Study notes: a three-helix minibinder against shikimate kinase

How can a small protein hold a surface that is greasy in one place and strongly acidic in the next? That is the problem posed by this site on bacterial shikimate kinase, an enzyme that phosphorylates shikimate on the route to aromatic amino acids. Nonpolar side chains need nonpolar cover, while acidic ones call for positive charge or hydrogen bonds. The structures and binding effects described here are all computed predictions; none has been measured.

Target, shikimate kinase: MNIVLIGYRGTGKSVVGKLVAEALRMKCISMDARIVEKAGMSIPDIVEKHGWTVFRDMESEVARELANVDNIVIDSGGGVIERPENIDTLRVNSRIVWLKASVATIVSRIQGGTERPSLTGGKSFTEEVAEVLERRSPKYDDAAQYEIDTDQLTPGQIADRIIEIRNQG
Starting binder, 63 residues: SREIIILIQKLVNKYYRLIIEEGKTINQVADKVLYDLRGYPVNREEAVKYIKYLLKEFVKLHI

The predicted pose of the binder on its target:
Amino acid sequence: MNIVLIGYRGTGKSVVGKLVAEALRMKCISMDARIVEKAGMSIPDIVEKHGWTVFRDMESEVARELANVDNIVIDSGGGVIERPENIDTLRVNSRIVWLKASVATIVSRIQGGTERPSLTGGKSFTEEVAEVLERRSPKYDDAAQYEIDTDQLTPGQIADRIIEIRNQG
Amino acid sequence: SREIIILIQKLVNKYYRLIIEEGKTINQVADKVLYDLRGYPVNREEAVKYIKYLLKEFVKLHI
Repeated sequence: MNIVLIGYRGTGKSVVGKLVAEALRMKCISMDARIVEKAGMSIPDIVEKHGWTVFRDMESEVARELANVDNIVIDSGGGVIERPENIDTLRVNSRIVWLKASVATIVSRIQGGTERPSLTGGKSFTEEVAEVLERRSPKYDDAAQYEIDTDQLTPGQIADRIIEIRNQG
Repeated sequence: SREIIILIQKLVNKYYRLIIEEGKTINQVADKVLYDLRGYPVNREEAVKYIKYLLKEFVKLHI
């Protein structure tokens, strides 16, 4: 049985996924890293050279590939829920967990880490995150079997809850 | 200049969703931003590089 982590960027999916995989002696596979590996270039470069639809097609291909693997942690891309068939594919023999966070928390983590500086003066960047998250939140909710509000939790605390979900199975 | 940088940021913010919602390429949207910069004192090569950088940064919010 797989663990699938969904949620917007800045919610800690990669760090948490690695912690869960280590504790359960499973592999953690990043969908975005797999897309980059298959394309031989970054996702923004895929979009530049081949377009947005090609990127989403590659995401769906990786979703099908990973759904055929058992006993892994899947660190999904933030937009994996944009195509319902990706979730139908990944839901088979898995537990889908939504790592949710407030807009304020996400913006803080994107701006405060090794992420890019503000592009348009902070407020506009915050507004874009809010708009994307508002549109995607119903889709994350519909896709997930479990949700964890991450705002007040450490990565270790989040991982412990996911390990418990996997073991209750 | 600072004024030109701010204008480019506003134009990119106005148009970048064409990539995601209408299937336009980064180059097509960069050309649209450049068209709206007509009459301003810009180095076109540097402007194109900055426009594409910003377009990629906004696109990342939707990955």

On the target, Ile43, Pro44, Val47, Trp52, Phe55 and Phe125 supply the nonpolar surface, and Asp45, Glu48, Glu128 and Glu131 the acidic one. In the starting model, the binder's Lys52 and Lys56 form salt bridges with Glu48, Arg17 pairs with Glu128 and Glu131, and Leu61 and Ile63 cover nonpolar surface. This design is the first template; a variant that ranks higher replaces it.

Problem: Ile63 is the binder's last residue, in the tail after helix 3. How does the mutation Ile63Gln rank against the template?

Solution: It is predicted to rank lower, so the template stays. Ile63 packs on the target's Ile43, Trp52 and Phe55; Gln63 keeps Ile43 and Phe55 but loses Trp52. The backbone hydrogen bonds to Arg56 and Gly79 survive. A likely reason is that a polar side chain suits this nonpolar patch less well.

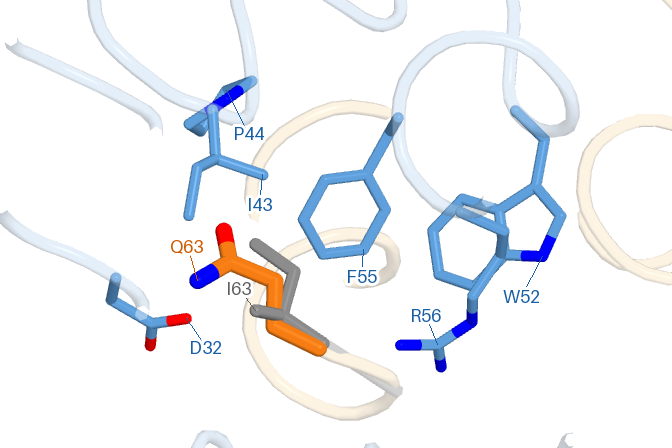
Close-up of Ile63Gln, with the old side chain in gray, the new one in orange and the target's Asp32, Ile43, Pro44, Trp52, Phe55 and Arg56 in blue. Throughout, dashed lines are the polar contacts of just the one model drawn; a bond that most other predictions lack is treated as absent in the text.

Problem: Three mutations fall along helix 1: Gln9Glu + Asn13Glu + Tyr16Lys. What do they do together?

Solution: This variant ranks higher in the predictions, and all three mutations enter the template. Tyr16 packs on and hydrogen-bonds to the target's Glu128; Lys16 forms a salt bridge with it instead. Glu13 gains packing on Thr120, while Glu9 gives up Leu119. Opposite charge at Glu128 probably helps, though the three changes are not separated.

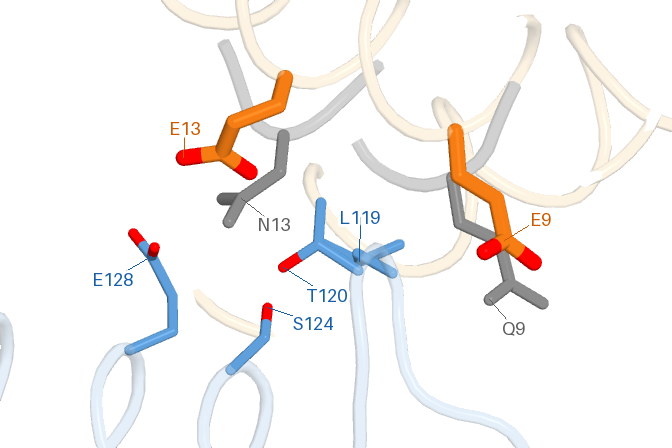
Close-up of Gln9Glu and Asn13Glu, with the target's Leu119, Thr120, Ser124 and Glu128.

Problem: Asn27Ser lies in helix 2, and Leu54Arg + Leu61Ile in helix 3. Does the trio improve on the template?

Solution: No, it ranks lower and is dropped. Ser27 still hydrogen-bonds to the backbone of the target's Glu48 but loses the packing Asn27 has there. Arg54 loses Leu54's contact with Leu119. Ile61 keeps Leu61's contacts with Tyr8, Phe125 and Glu128. The lost packing may contribute, but no single mutation can be blamed.

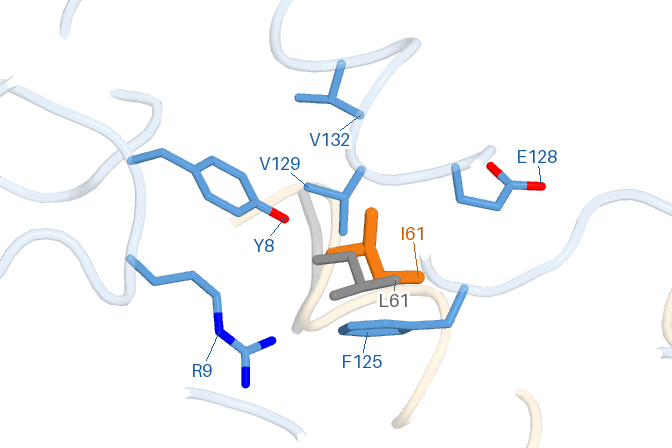
Close-up of Leu61Ile, with the target's Tyr8, Arg9, Phe125, Glu128, Val129 and Val132.

Problem: Helix 1 changes again, with Glu13Asn + Lys16Tyr + Leu18Lys. Where does this variant land?

Solution: It is expected to rank lower, and the template holds. Tyr16 restores the starting residue, exchanging the salt bridge with the target's Glu128 for a hydrogen bond and packing. Asn13 moves from Thr120 to Lys123, and residue 18 has no steady target contact before or after. Losing a positive charge beside Glu128 is a plausible cause.

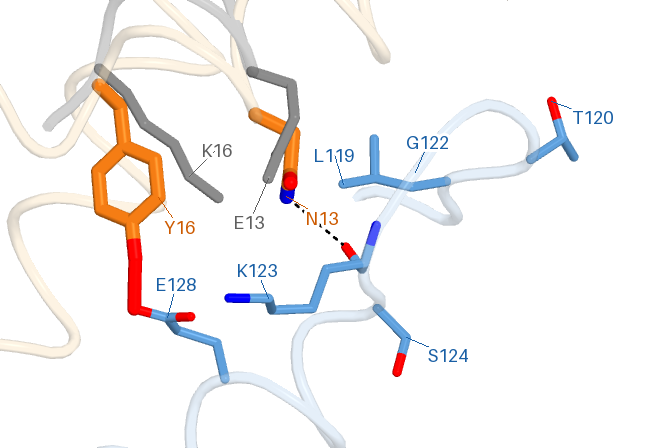
Close-up of Lys16Tyr and Glu13Asn, with the target's Leu119, Thr120, Gly122, Lys123, Ser124 and Glu128.

Problem: Two aromatic residues arrive, Glu9Phe in helix 1 and Leu61Tyr in helix 3. Do they suit their places?

Solution: The pair ranks far lower, so neither is kept. Yet the contacts hardly move: Phe9 only grazes the target's Thr120, as Glu9 does, and Tyr61 keeps Leu61's contacts with Tyr8, Phe125 and Glu128. Leu54 loses Leu119. Tyrosine's bulk may be awkward at position 61, but the contacts do not explain so large a drop.

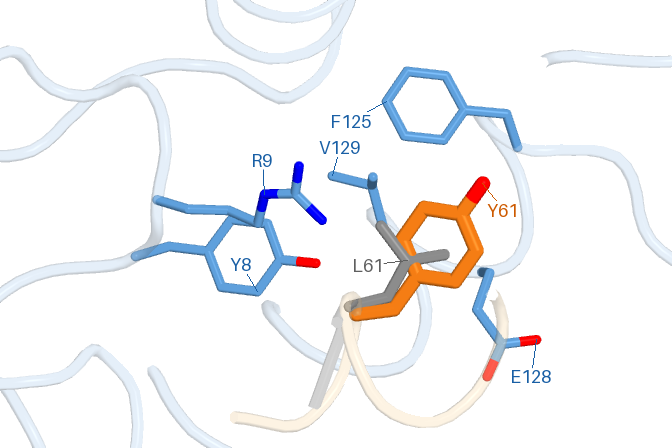
Close-up of Leu61Tyr, with the target's Tyr8, Arg9, Phe125, Glu128 and Val129.

Problem: Glu9Asp shortens an acid in helix 1, while Lys52Leu removes a charge from helix 3. What follows?

Solution: The predicted rank is far lower, and the template is unchanged. Asp9 actually gains packing on the target's Thr120. Lys52, however, forms a salt bridge with Glu48, and Leu52 barely reaches that residue. A neutral side chain cannot answer Glu48's charge, which probably matters here, although the two mutations came together.

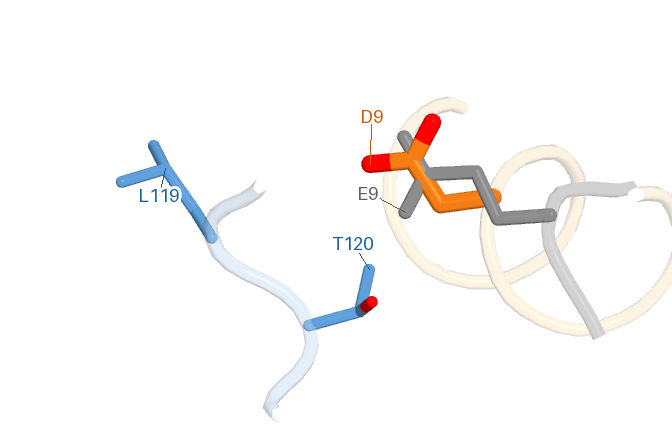
Close-up of Glu9Asp, with the target's Leu119 and Thr120.

Problem: Consider Ile20Leu in helix 1, Thr25His in the loop before helix 2, and Leu54Lys in helix 3. Does the set rank above or below the template?

Solution: Far below, so all three are set aside. Leu20 keeps its packing on the target's Trp52. His25 even adds hydrogen bonds to the backbone of Lys49 and His50. Against that, Lys54 loses Leu119, and unmutated Asn27 loses its hold on Glu48. That last loss may outweigh the gains, but the cause is not isolated.

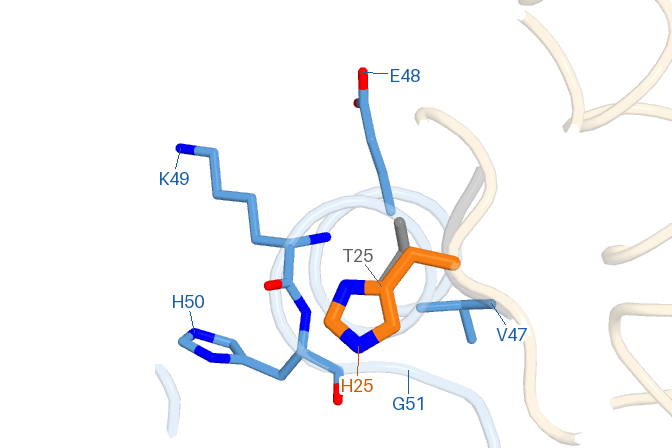
Close-up of Thr25His, with the target's Val47, Glu48, Lys49, His50 and Gly51.

Problem: Glu13Asn in helix 1 is paired with Val59Leu in helix 3. How does the variant fare?

Solution: It ranks far lower by prediction, and the template stays. Both new residues keep the old contacts: Asn13 with the target's Thr120, Leu59 with Val47 and Trp52. The losses lie elsewhere, where Thr25 leaves His50, and Ile26 and Asn27 lose hydrogen bonds to Val47 and Glu48. Leucine's extra size may disturb the fit, but that is a guess.

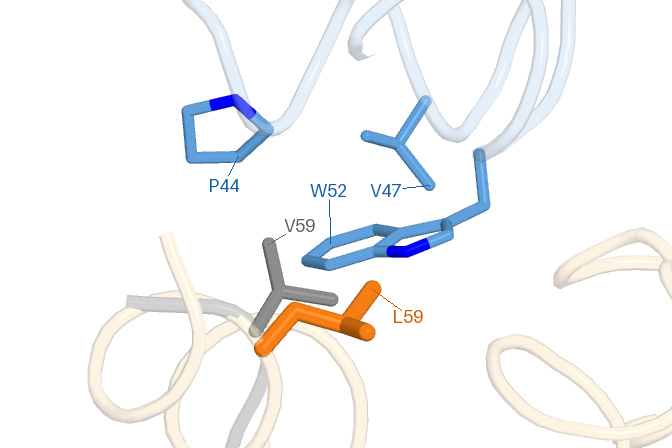
Close-up of Val59Leu, with the target's Pro44, Val47 and Trp52.

Problem: Pro41Lys sits in the loop between helices 2 and 3. What can a mutation do there?

Solution: This variant ranks higher, and Lys41 joins the template. Neither Pro41 nor Lys41 has a steady contact with the target, and Leu54 even loses its packing on Leu119. The contacts therefore do not explain the predicted gain.

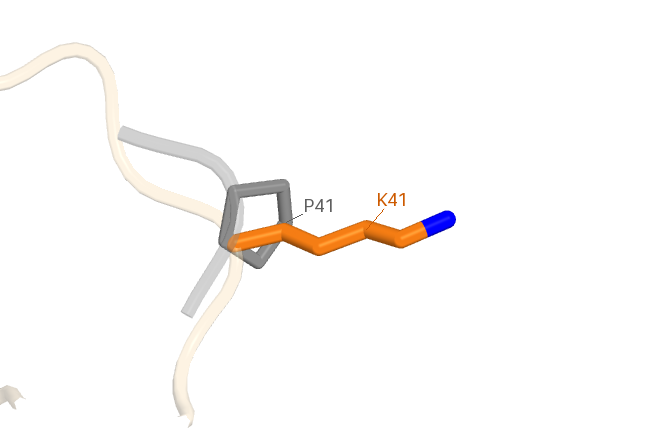
Close-up of Pro41Lys, with no target residue close enough to be drawn.

Problem: Glu9Asn in helix 1 joins Lys52His + Lys56Ile in helix 3. What is the combined effect?

Solution: The variant is predicted to rank lower and is not adopted. Asn9 gains a hydrogen bond to the backbone of the target's Thr120 and packs on Gly121. But His52 barely touches Glu48, and Ile56 loses Lys56's salt bridges with Asp45 and Glu48. Lost positive charge against this acidic patch is the likeliest reason.

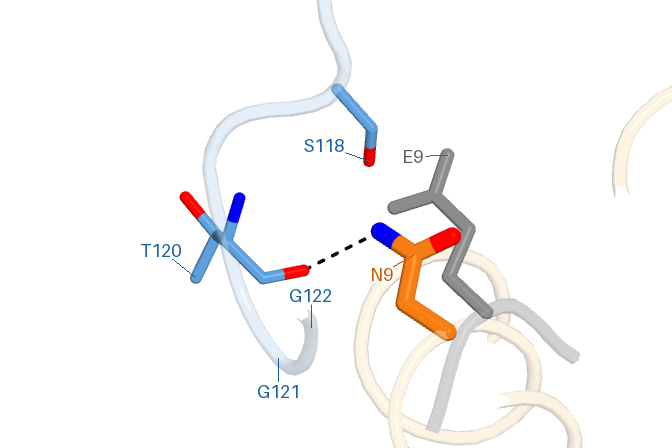
Close-up of Glu9Asn, with the target's Ser118, Thr120, Gly121 and Gly122.

Problem: Ile20Val in helix 1 comes with Lys56Tyr + Val59Leu in helix 3. Is the template beaten?

Solution: It is not; the variant ranks far lower. Val20 still packs on the target's Trp52, and Leu59 adds Pro44 to Val47 and Trp52. Tyr56 keeps Pro44 but gives up both salt bridges, with Asp45 and Glu48. Those missing charge pairs probably count, though the three effects cannot be separated.

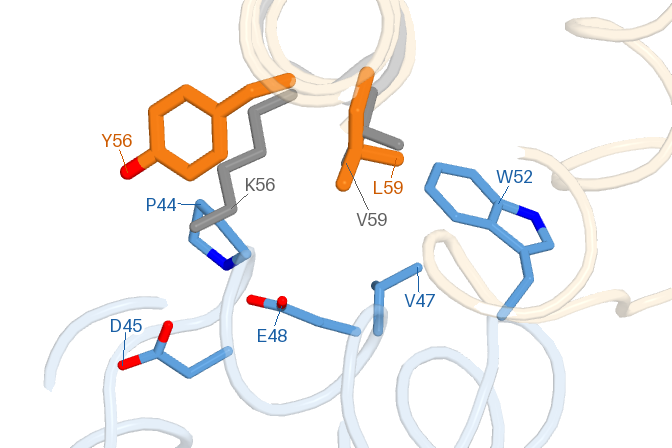
Close-up of Lys56Tyr and Val59Leu, with the target's Pro44, Asp45, Val47, Glu48 and Trp52.

Problem: In helix 3, Lys52Glu reverses a charge while Lys56Arg preserves one. Where does the pair rank?

Solution: Lower, in the prediction, so both lysines remain. Arg56 keeps the salt bridges with the target's Asp45 and Glu48. Glu52 instead places a negative charge near Glu48, where Lys52 has a salt bridge. Repulsion between like charges is a reasonable explanation.

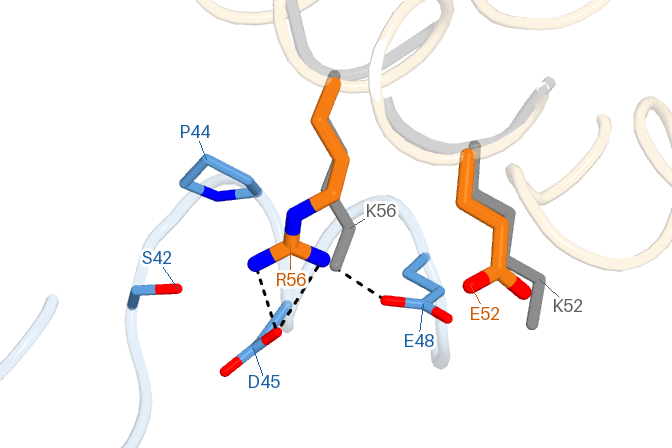
Close-up of Lys56Arg and Lys52Glu, with the target's Ser42, Pro44, Asp45 and Glu48.

Problem: Ile20Met is near the end of helix 1, and Gly23Asp in the loop that follows. What does this pair change?

Solution: The variant ranks higher, and both mutations are carried forward. Met20 keeps Ile20's packing on the target's Trp52. Gly23 barely touches Gly51, whereas Asp23 hydrogen-bonds to Thr53 and to the backbone of Trp52 and Thr53. Those new polar contacts plausibly account for the predicted gain, but Met20's share is unknown.

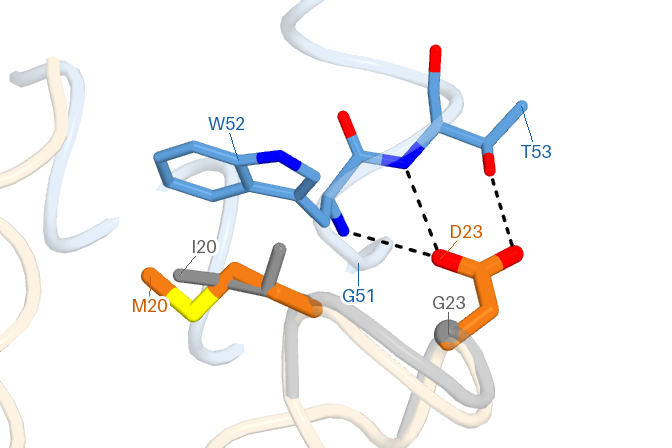
Close-up of Gly23Asp and Ile20Met, with the target's Gly51, Trp52 and Thr53.

Problem: Three conservative mutations come together: Asp23Glu in the first loop, Ile26Leu in helix 2 and Ile63Val at the tail. Are they harmless?

Solution: The model says otherwise, ranking the variant far lower, and the template stays. Glu23 keeps the hydrogen bond to the target's Thr53 but loses those to the backbone. Leu26 still packs on Val47 and Glu48 but loses a backbone hydrogen bond to Val47. Val63 keeps Ile43, Phe55 and Gly79. Glutamate has aspartate's charge but is longer, so size may matter at 23.

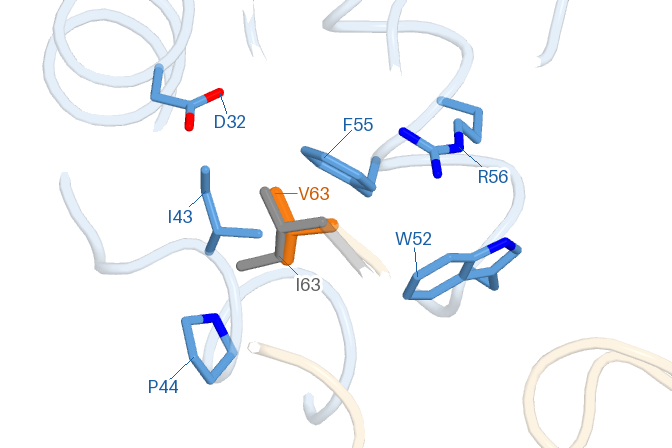
Close-up of Ile63Val, with the target's Asp32, Ile43, Pro44, Trp52, Phe55 and Arg56.

Problem: Ile19Ala trims helix 1, and Leu61Glu puts a charge into helix 3. What is the result?

Solution: The variant ranks far lower and is discarded. Ala19 barely touches the target's Trp52, on which Ile19 packs. Glu61 keeps Leu61's contacts and gains a salt bridge with Arg116, but it also brings negative charge close to Glu128. Less nonpolar cover and like-charge repulsion may both contribute.

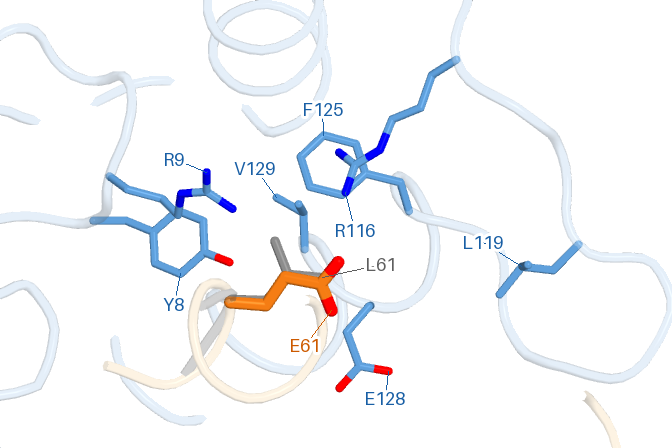
Close-up of Leu61Glu, with the target's Tyr8, Arg9, Arg116, Leu119, Phe125, Glu128 and Val129.

Problem: Lys52Gln, in helix 3, is tested alone. Can a neutral polar residue stand in for lysine?

Solution: Not by this prediction, which ranks it lower, so Lys52 stays. Gln52 makes a hydrogen bond to the target's Glu48 in place of the salt bridge. Without a positive charge, it probably answers the acid less well.

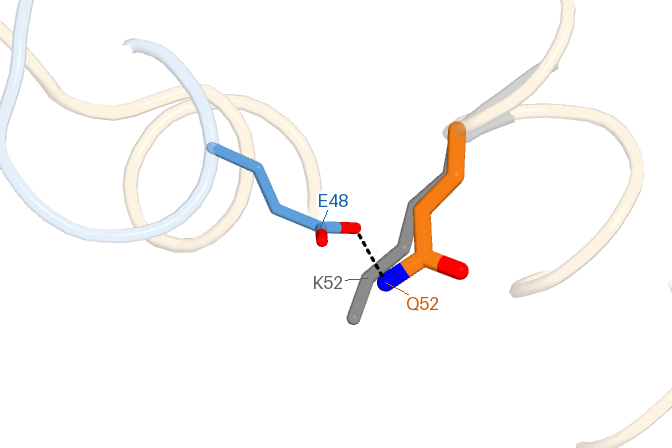
Close-up of Lys52Gln, with the target's Glu48.

The best design is therefore the template carrying Gln9Glu, Asn13Glu, Tyr16Lys, Ile20Met, Gly23Asp and Pro41Lys. It is predicted to rank far higher than the start, and its modelled interface is confident.

Final binder: SREIIILIEKLVEKYKRLIMEEDKTINQVADKVLYDLRGYKVNREEAVKYIKYLLKEFVKLHI

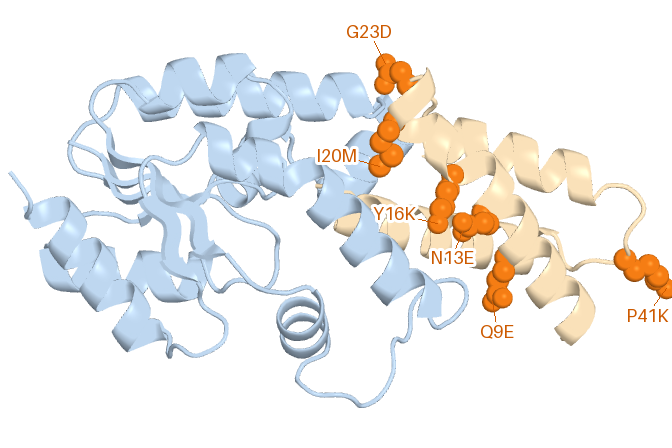
The whole final complex, with the target in pale blue, the binder in pale orange and the side chains that differ from the start as orange spheres.

What does this target want from a binder? The predictions favor positive charge facing its acidic patches. Lys52, opposite Glu48, is the clearest case: glutamine alone ranks lower, and leucine, histidine and glutamate do so in combinations. Lys56, opposite Asp45 and Glu48, and Lys16, opposite Glu128, fit the same pattern, but only from grouped mutations. Arginine at 56 keeps the salt bridges, so its own effect remains open.

Nonpolar side chains are favored where the target is nonpolar. Ile63 should not become glutamine; valine there is tested only in a group. Leu61 is best kept, since isoleucine, tyrosine and glutamate all appear in lower-ranking variants, as does leucine in place of Val59. Ile19 covers Trp52, and alanine largely gives that up. At 20, methionine is in the best design, though isoleucine, leucine and valine also pack on Trp52.

In the first loop, a short acid at 23 can hydrogen-bond around Trp52 and Thr53, and glutamate keeps less of that network. Asn27 is worth keeping for its hold on Glu48. Lys41 is favored without a visible reason, and position 9 remains unsettled. Above all, avoid neutral or negative side chains facing Glu48, and be wary of swaps that look conservative: several keep their contacts and still rank lower.